The starting design is an 85-residue helical minibinder that lies against a bacterial cytosolic protein, or possibly one domain of it, mainly through its second and third helices. Every structure and outcome described here is a computational prediction, with no experimental measurement behind it.

Target sequence: MKAFISRYFSNHSETSEQHKDEKLVTHYYNAKHEELIRGVESLFPSPSEIVAVSKERGEITVKYKGKRRAFVVATIIMVRPFRIAVDFSVTTDSGGPVDLGFSRNLIVNLYDELDGQFTRVDPS

Starting design: NEDELNENVMTPRSAFLLEMYEATNEFKLLLRQGMDLVIENGGDPDADAALERLYKQFHQAKADLNLEGMRAVVEELRAFVKAHQ

Predicted starting complex, target first:
């Protein structure tokens, strides 16, 4: 039986402001908040399912359906006008061993796509 | 609706979301610090009852949009970190 923290991290990756993996440090964009919301939705075409867009929480929740199934939460927060933080949290559907880097690599690819669509900027 | 017309300006709603986001960032930072300190002190962070309780309480407060509750957990976790240094 997995311990509490091991359960949360064995099939899970997320971004943060001070993540030790530089590829998982939060990205910021010079864009309007609503434009980023639409941009993030566009990262998940069929067969993936956008299950919720919560402006109340600044979150988009996705059932990701690619090479592996995963649950993705994107957080899109305006820290100031034209400075939008985007964070990702990915949990794979597997009940088995750690996801072998899938959740991390999905985040890296999602950021690469966003960086191609929007102007990435420093956090300030 | 003022929020809909002013997507590029801070509104009460966007300020509230930012405060929740900032509390979440602080929680994540302190949780990482607390786990590292448990390891340094010879413990197992996966078996630490206080860390598990604080994690669950934070996410419950966040699910409830309870900013005050989120901040209270952050302060408890800050105290935990200080106690393990």
């Amino acid at each position: 039986m997995k311990a509490f923290i091991s359960r949360y991290f064995s099939n899970h990756s997320e971004t943060s402001e001070q993540h030790k993996d530089e590829k998982l440090v939060t990205h910021y964009y010079n864009a309007k908040h609503e434009e980023l919301i639409r941009g993030v939705e566009s990262l998940f075409p069929s067969p993936s399912e956008i299950v919720a867009v919560s402006k109340e929480r600044g979150e988009i929740t996705v059932k990701y359906k690619g090479k592996r199934r995963a649950f993705v939460v994107a957080t899109i927060i305006m820290v100031r006008p034209f400075r939008i933080a985007v964070d990702f949290s990915v949990t794979t559907d597997s009940g088995g061993p750690v996801d072998l880097g899938f959740s991390r690599n999905l985040i890296v690819n999602l950021y690469d796509e966003l960086d191609g669509q929007f102007t990435r900027v420093d956090p300030s | 609706n003022e929020d809909e017309l002013n997507e590029n300006v801070m509104t009460p709603r966007s300020a509230f979301l930012l405060e929740m986001y900032e509390a979440t960032n602080e929680f994540k930072l302190l949780l990482r610090q607390g786990m590292d300190l448990v390891i340094e002190n010879g413990g197992d962070p996966d078996a630490d009852a206080a860390l598990e309780r604080l994690y669950k309480q934070f996410h419950q407060a966040k699910a409830d949009l309870n900013l005050e509750g989120m901040r209270a957990v952050v302060e408890e976790l800050r105290a935990f970190v200080k106690a393990h240094q």

On the binder's second helix, L18 and Y21 rest on target strands around I77, and Y21 hydrogen-bonds to target E17 and D87. Binder M35, E52 and Y55 cover the helical target residues F4, I5, Y8 and F9, while binder L17 and L65 meet target R57. This design is the first reference, and any variant that outranks the reference replaces it.

Y21T ranks lower than the reference. The tyrosine lies across target T75, I77, A85 and D87, whereas threonine only grazes I77 and makes neither hydrogen bond. The binder also shifts its pose. Threonine keeps a hydroxyl group but is probably too short to cover this surface or reach its polar partners.

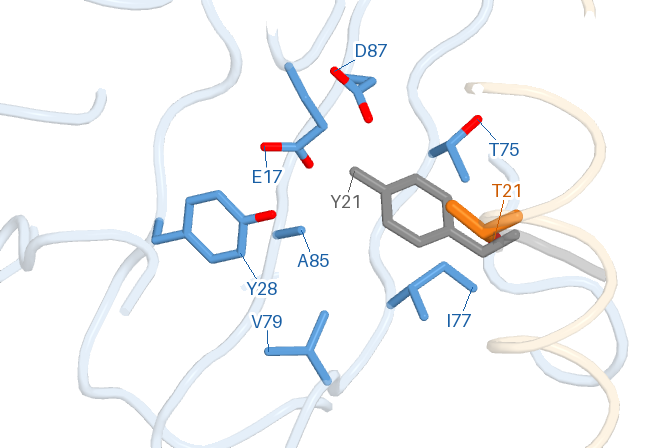
Y21T is shown with target E17, I77 and D87, with the old side chain gray, the new one orange and target residues blue. In every panel, a dashed line is a polar contact in that particular model; the discussion ignores those that don't recur across predictions.

E52R, in the third helix, leaves the ranking about the same. The glutamate rests against target F4, but arginine finds no lasting partner, and binder Y55 loses its contact with target Y8. These contacts appear dispensable in this setting, and the reference stands.

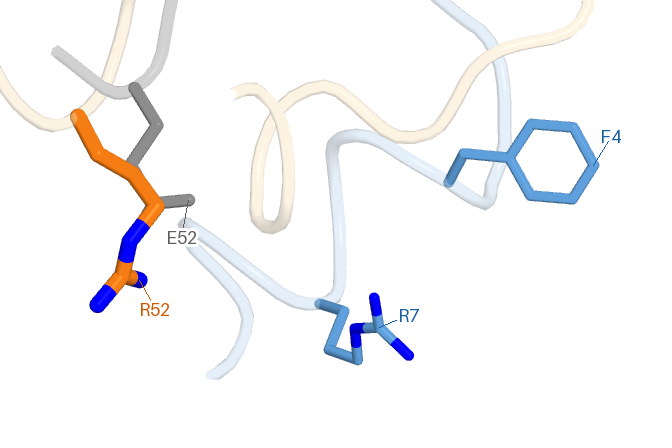
E52R is shown beside target F4 and R7.

L29A, in the second helix, is predicted to boost binding greatly. The leucine only brushes target Q18, and alanine has no stable contact. The gains lie further along the helix, where binder L31 and M35 now meet target Y8 and binder V38 meets target I5, although binder D46 lets go of target S6. Removing bulk may allow the helix to settle against these hydrophobic residues. This variant becomes the reference.

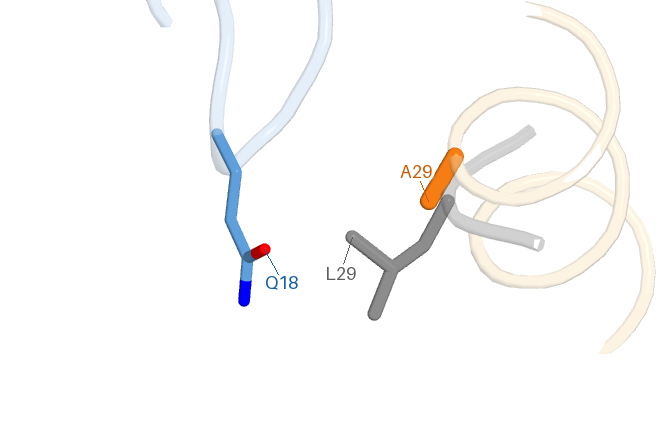
L29A is shown near target Q18.

With Y21W, the predicted effect is neutral. Tryptophan keeps the hydrogen bond to target D87 and spreads onto Y28 and V79, but gives up the tyrosine's contact with T75 and its hydrogen bond to E17. Binder N25 gains a bond to the target's E17 backbone. Either large ring with a hydrogen-bond donor seems to suit the site, and the reference is unchanged.

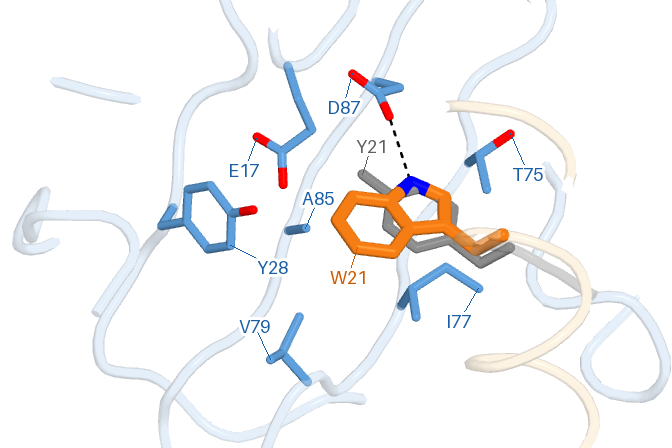
Y21W is shown among target E17, Y28, I77, V79 and D87.

L5F+N8T+Y21W+E52F makes the modelled interaction weaker. In the first helix, F5 gains a contact with target H33, while T8 loses the asparagine's contact with target F82. W21 still bonds to target D87. F52 abandons target F4 and the salt bridge that glutamate makes with target R7 in this reference, and binder M35, V38 and I39 lose contacts on the target helix. Since Y21W is neutral alone, the cost probably comes from the other mutations or their combination.

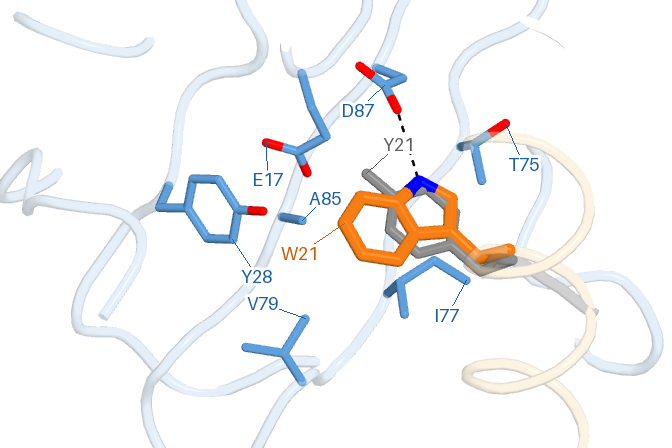
This variant's Y21W is shown with target E17, I77, A85 and D87.

L31Y ranks far lower. The leucine, on the second helix, sits against target Y8, and with tyrosine in its place the binder cannot be positioned reliably. A larger, more polar side chain may not fit beside the target's aromatic rings, though there are no dependable new contacts to confirm this.

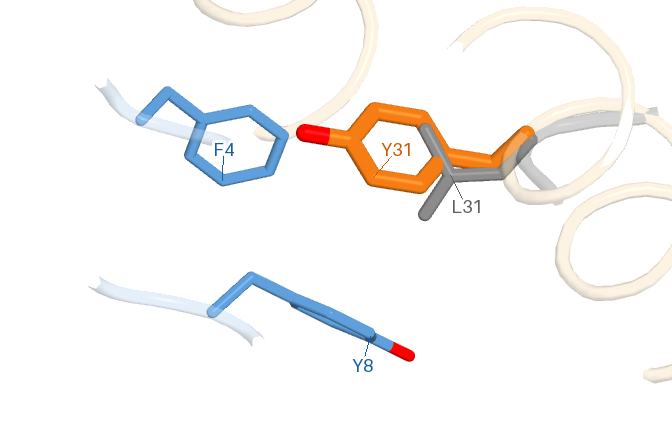
L31Y is laid onto the reference pose beside target F4 and Y8.

R32D has no appreciable effect on predicted binding. This second-helix arginine leans on target F9 but lies near the like-charged target K20. Aspartate forms a salt bridge with K20 and gives up F9, while binder K28 parts from target E14. Better charge pairing may simply offset the lost packing, and the mutation is not kept.

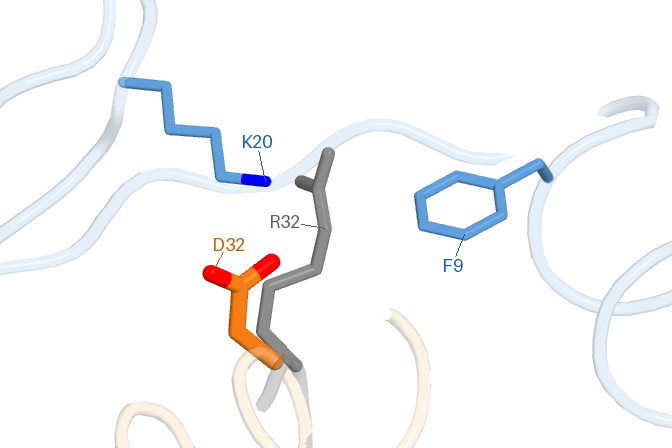
R32D is shown with target F9 and K20.

For L5Y+E7N+M10I+D48A, the predicted effect is negative. Binder Y5 reaches target H33, N7 largely withdraws from target K32 and E34, and I10 meets target P81 instead of M78. In the third helix, D48 lies against target A3 and F4 and hydrogen-bonds to the backbone of F4 and I5. Alanine only skims this region, and binder L51 also loses target F4. A carboxylate is well suited to the exposed backbone amides at the start of a helix, so D48A is a plausible cause, but it is not isolated here.

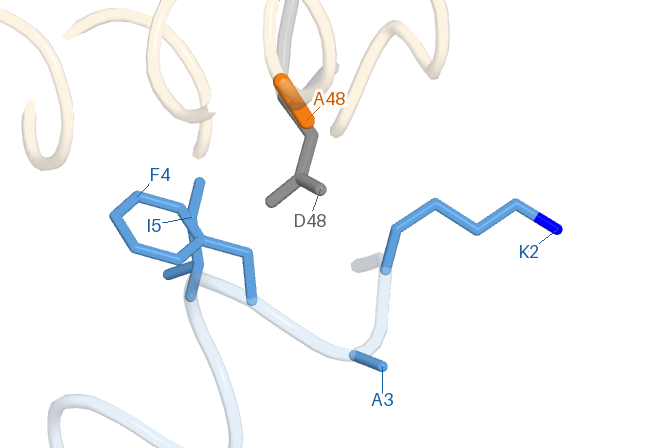
This variant's D48A is shown with target K2, A3, F4 and I5.

A72E ranks level with the reference. Neither alanine nor glutamate at this fourth-helix position holds a contact with the target, so the added charge presumably has little to act on.

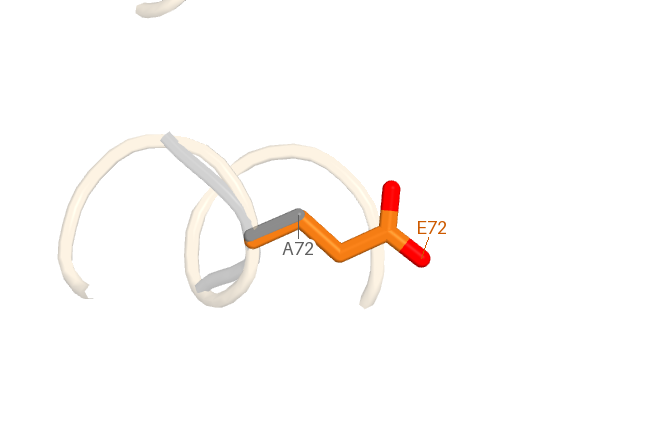
A72E is shown with no target residue close enough to draw.

E7D leaves the modelled interaction about as strong as before. The glutamate touches target K32 and E34. The shorter aspartate adds target H33 and hydrogen-bonds to the backbone of H33 and E34. These extra bonds from the first helix do not translate into a higher rank, and the reference stays.

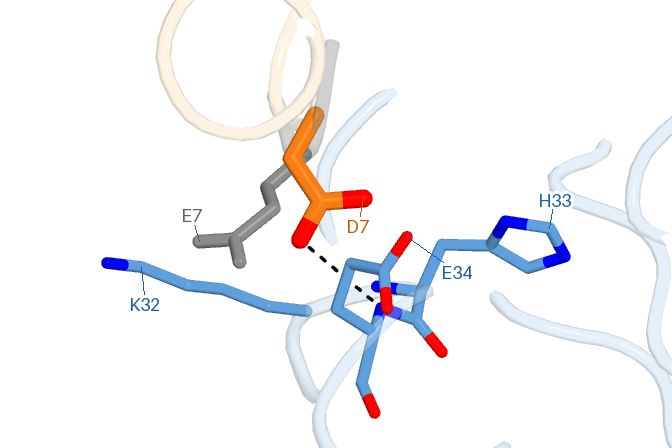
E7D is shown beside target K32, H33 and E34.

E7D+Y21W+N25Q+L65E makes the modelled interaction stronger. On the second helix, N25 scarcely reaches the target, but the longer glutamine hydrogen-bonds to both the E17 backbone and D87, next to binder W21, which also bonds to D87. In the loop after the third helix, glutamate keeps the leucine's packing against target R57 and adds a salt bridge to it. Binder D7 bonds to the target's E34 backbone and pairs with target K55, despite the nearby negative charge of E34. Elsewhere, binder R13 gains a bond to the target's E56 backbone, and binder K62 loses a salt bridge with target E59.

Because E7D and Y21W are each neutral alone, N25Q and L65E are attractive explanations, but the benefit could depend on the combination. All four mutations join L29A in the new reference.

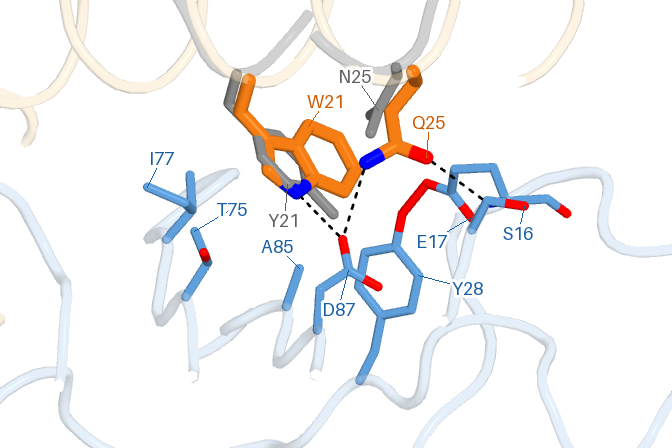
Y21W and N25Q are shown with target S16, E17, I77 and D87.

M10I neither raises nor lowers the ranking appreciably. In the loop between the first two helices, methionine touches target M78, whereas the branched isoleucine touches target P81. One nonpolar contact seems to substitute for the other, and methionine stays.

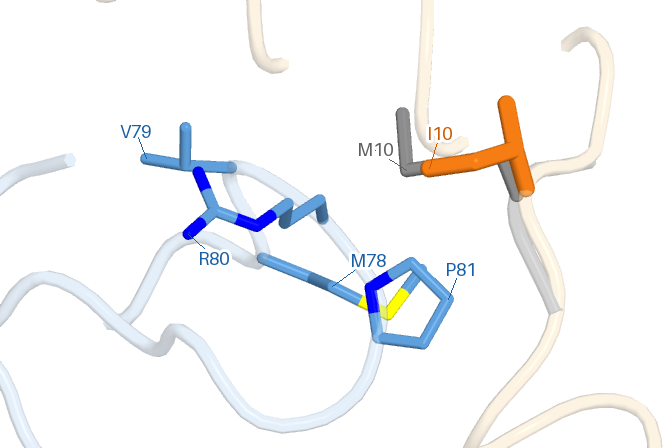
M10I is shown along target M78, V79, R80 and P81.

The predicted effect of A63H is negligible. At the end of the third helix, both alanine and histidine make only glancing contact with target R57. The larger side chain appears to have room but adds no firm interaction.

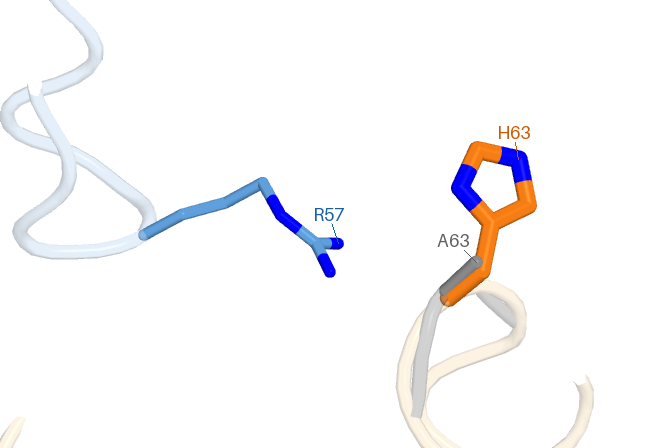
A63H is shown next to target R57.

K28E+A29T+D36E+D48A is predicted to diminish binding sharply. In the reference, K28 lies along target E14 and S16 and bonds to the T15 backbone, while A29 just reaches target Q18. Binder D36 pairs with target K20, and D48 bonds to the start of the target helix. The variant has no trustworthy pose. Placing an acid beside target E14 and removing the D48 carboxylate are both plausible liabilities, but the four effects cannot be separated.

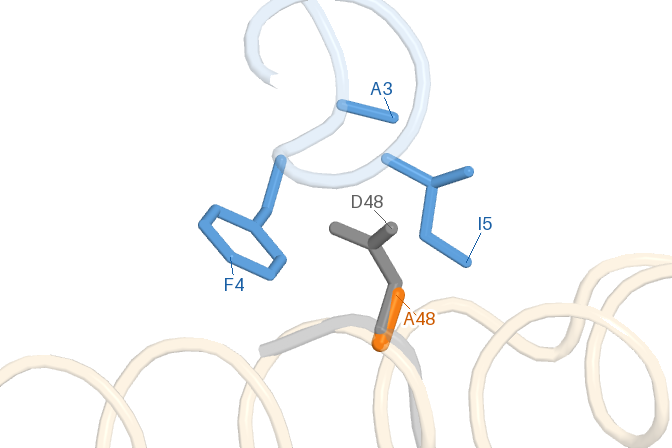
This variant's D48A is laid onto the reference pose with target A3, F4 and I5.

K28H+L31R+D48H+E52D ranks far lower. H28 still touches target E14 but loses S16 and the bond to T15. R31 leaves target Y8, H48 loses the backbone bonds to target F4 and I5, and D52 holds neither target F4 nor R7. Binder R32 and M35 shed contacts with the same target helix. No single mutation can be blamed, but the broad loss suggests that this helix is a central part of the binding site.

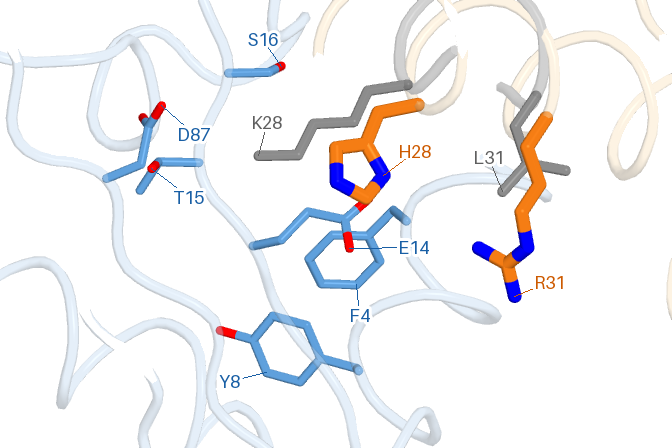
K28H and L31R are shown with target F4, Y8, E14, T15 and S16.

With R32L, predicted binding is essentially unchanged. Leucine preserves the contact with target F9 and removes the positive charge near target K20, while binder D48 loses its packing against target I5. Since arginine, aspartate and leucine are all tolerated, position 32 seems to have little preference for charge.

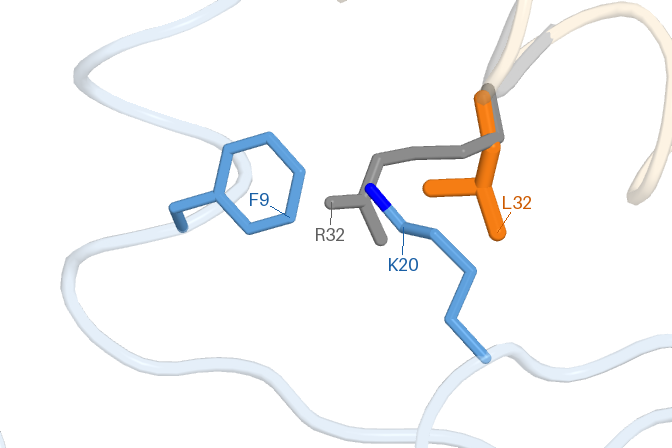
R32L is shown with target F9 and K20.

N8G ranks about even with the reference. The asparagine rests on target F82, while glycine only brushes P81 and F82. This first-helix side chain apparently contributes little, and the mutation is not adopted.

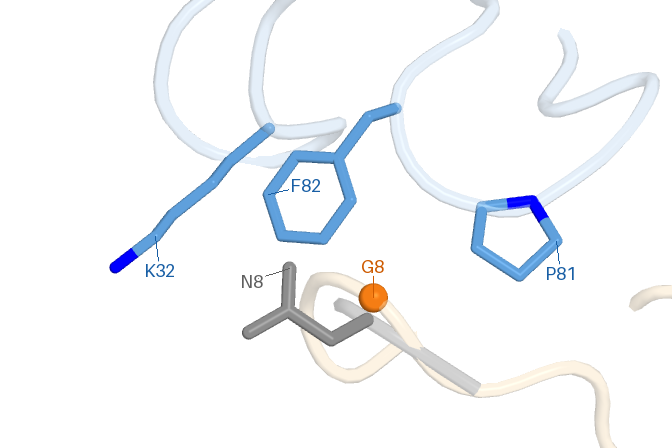
N8G is shown near target K32, P81 and F82.

The best design overall is E7D+Y21W+N25Q+L29A+L65E, which ranks far higher than the starting design and has a confidently predicted interface.

Final design: NEDELNDNVMTPRSAFLLEMWEATQEFKALLRQGMDLVIENGGDPDADAALERLYKQFHQAKADENLEGMRAVVEELRAFVKAHQ

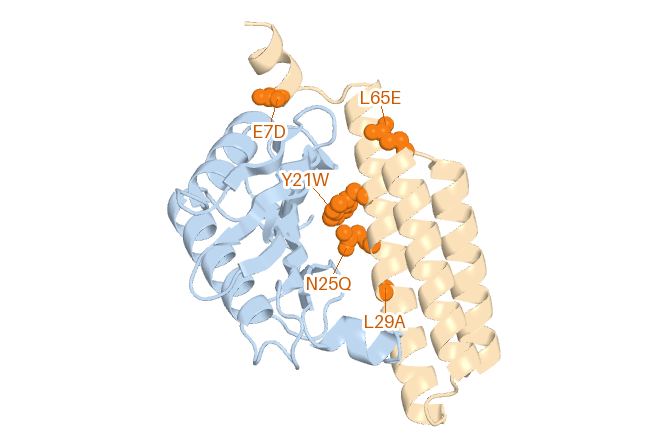
The whole final complex is shown with the target pale blue, the binder pale orange and the side chains that differ from the start as orange spheres.

The predictions favor a binder that covers both the target helix bearing F4, I5, Y8 and F9 and the strand surface around I77 and D87. Against the helix, they favor leucine at binder position 31 among the hydrophobic M35, V38, I39, L51 and Y55, with aspartate at 48 to meet the backbone. Alanine in place of leucine at 29 gives the only gain traceable to a single mutation. Against the strands, position 21 calls for a large aromatic hydrogen-bond donor, either tyrosine or tryptophan. Glutamine at 25, glutamate at 65 facing target R57 and aspartate at 7 are favored as a group with that tryptophan.

The predictions argue against shrinking binder position 21 to threonine or enlarging 31 to tyrosine. They also advise caution about putting a charge at 31 or replacing K28 or D48, although that evidence comes only from combined mutations. Binder positions 8, 10, 32, 63 and 72 tolerate the single substitutions tried, but offer no predicted gain from them.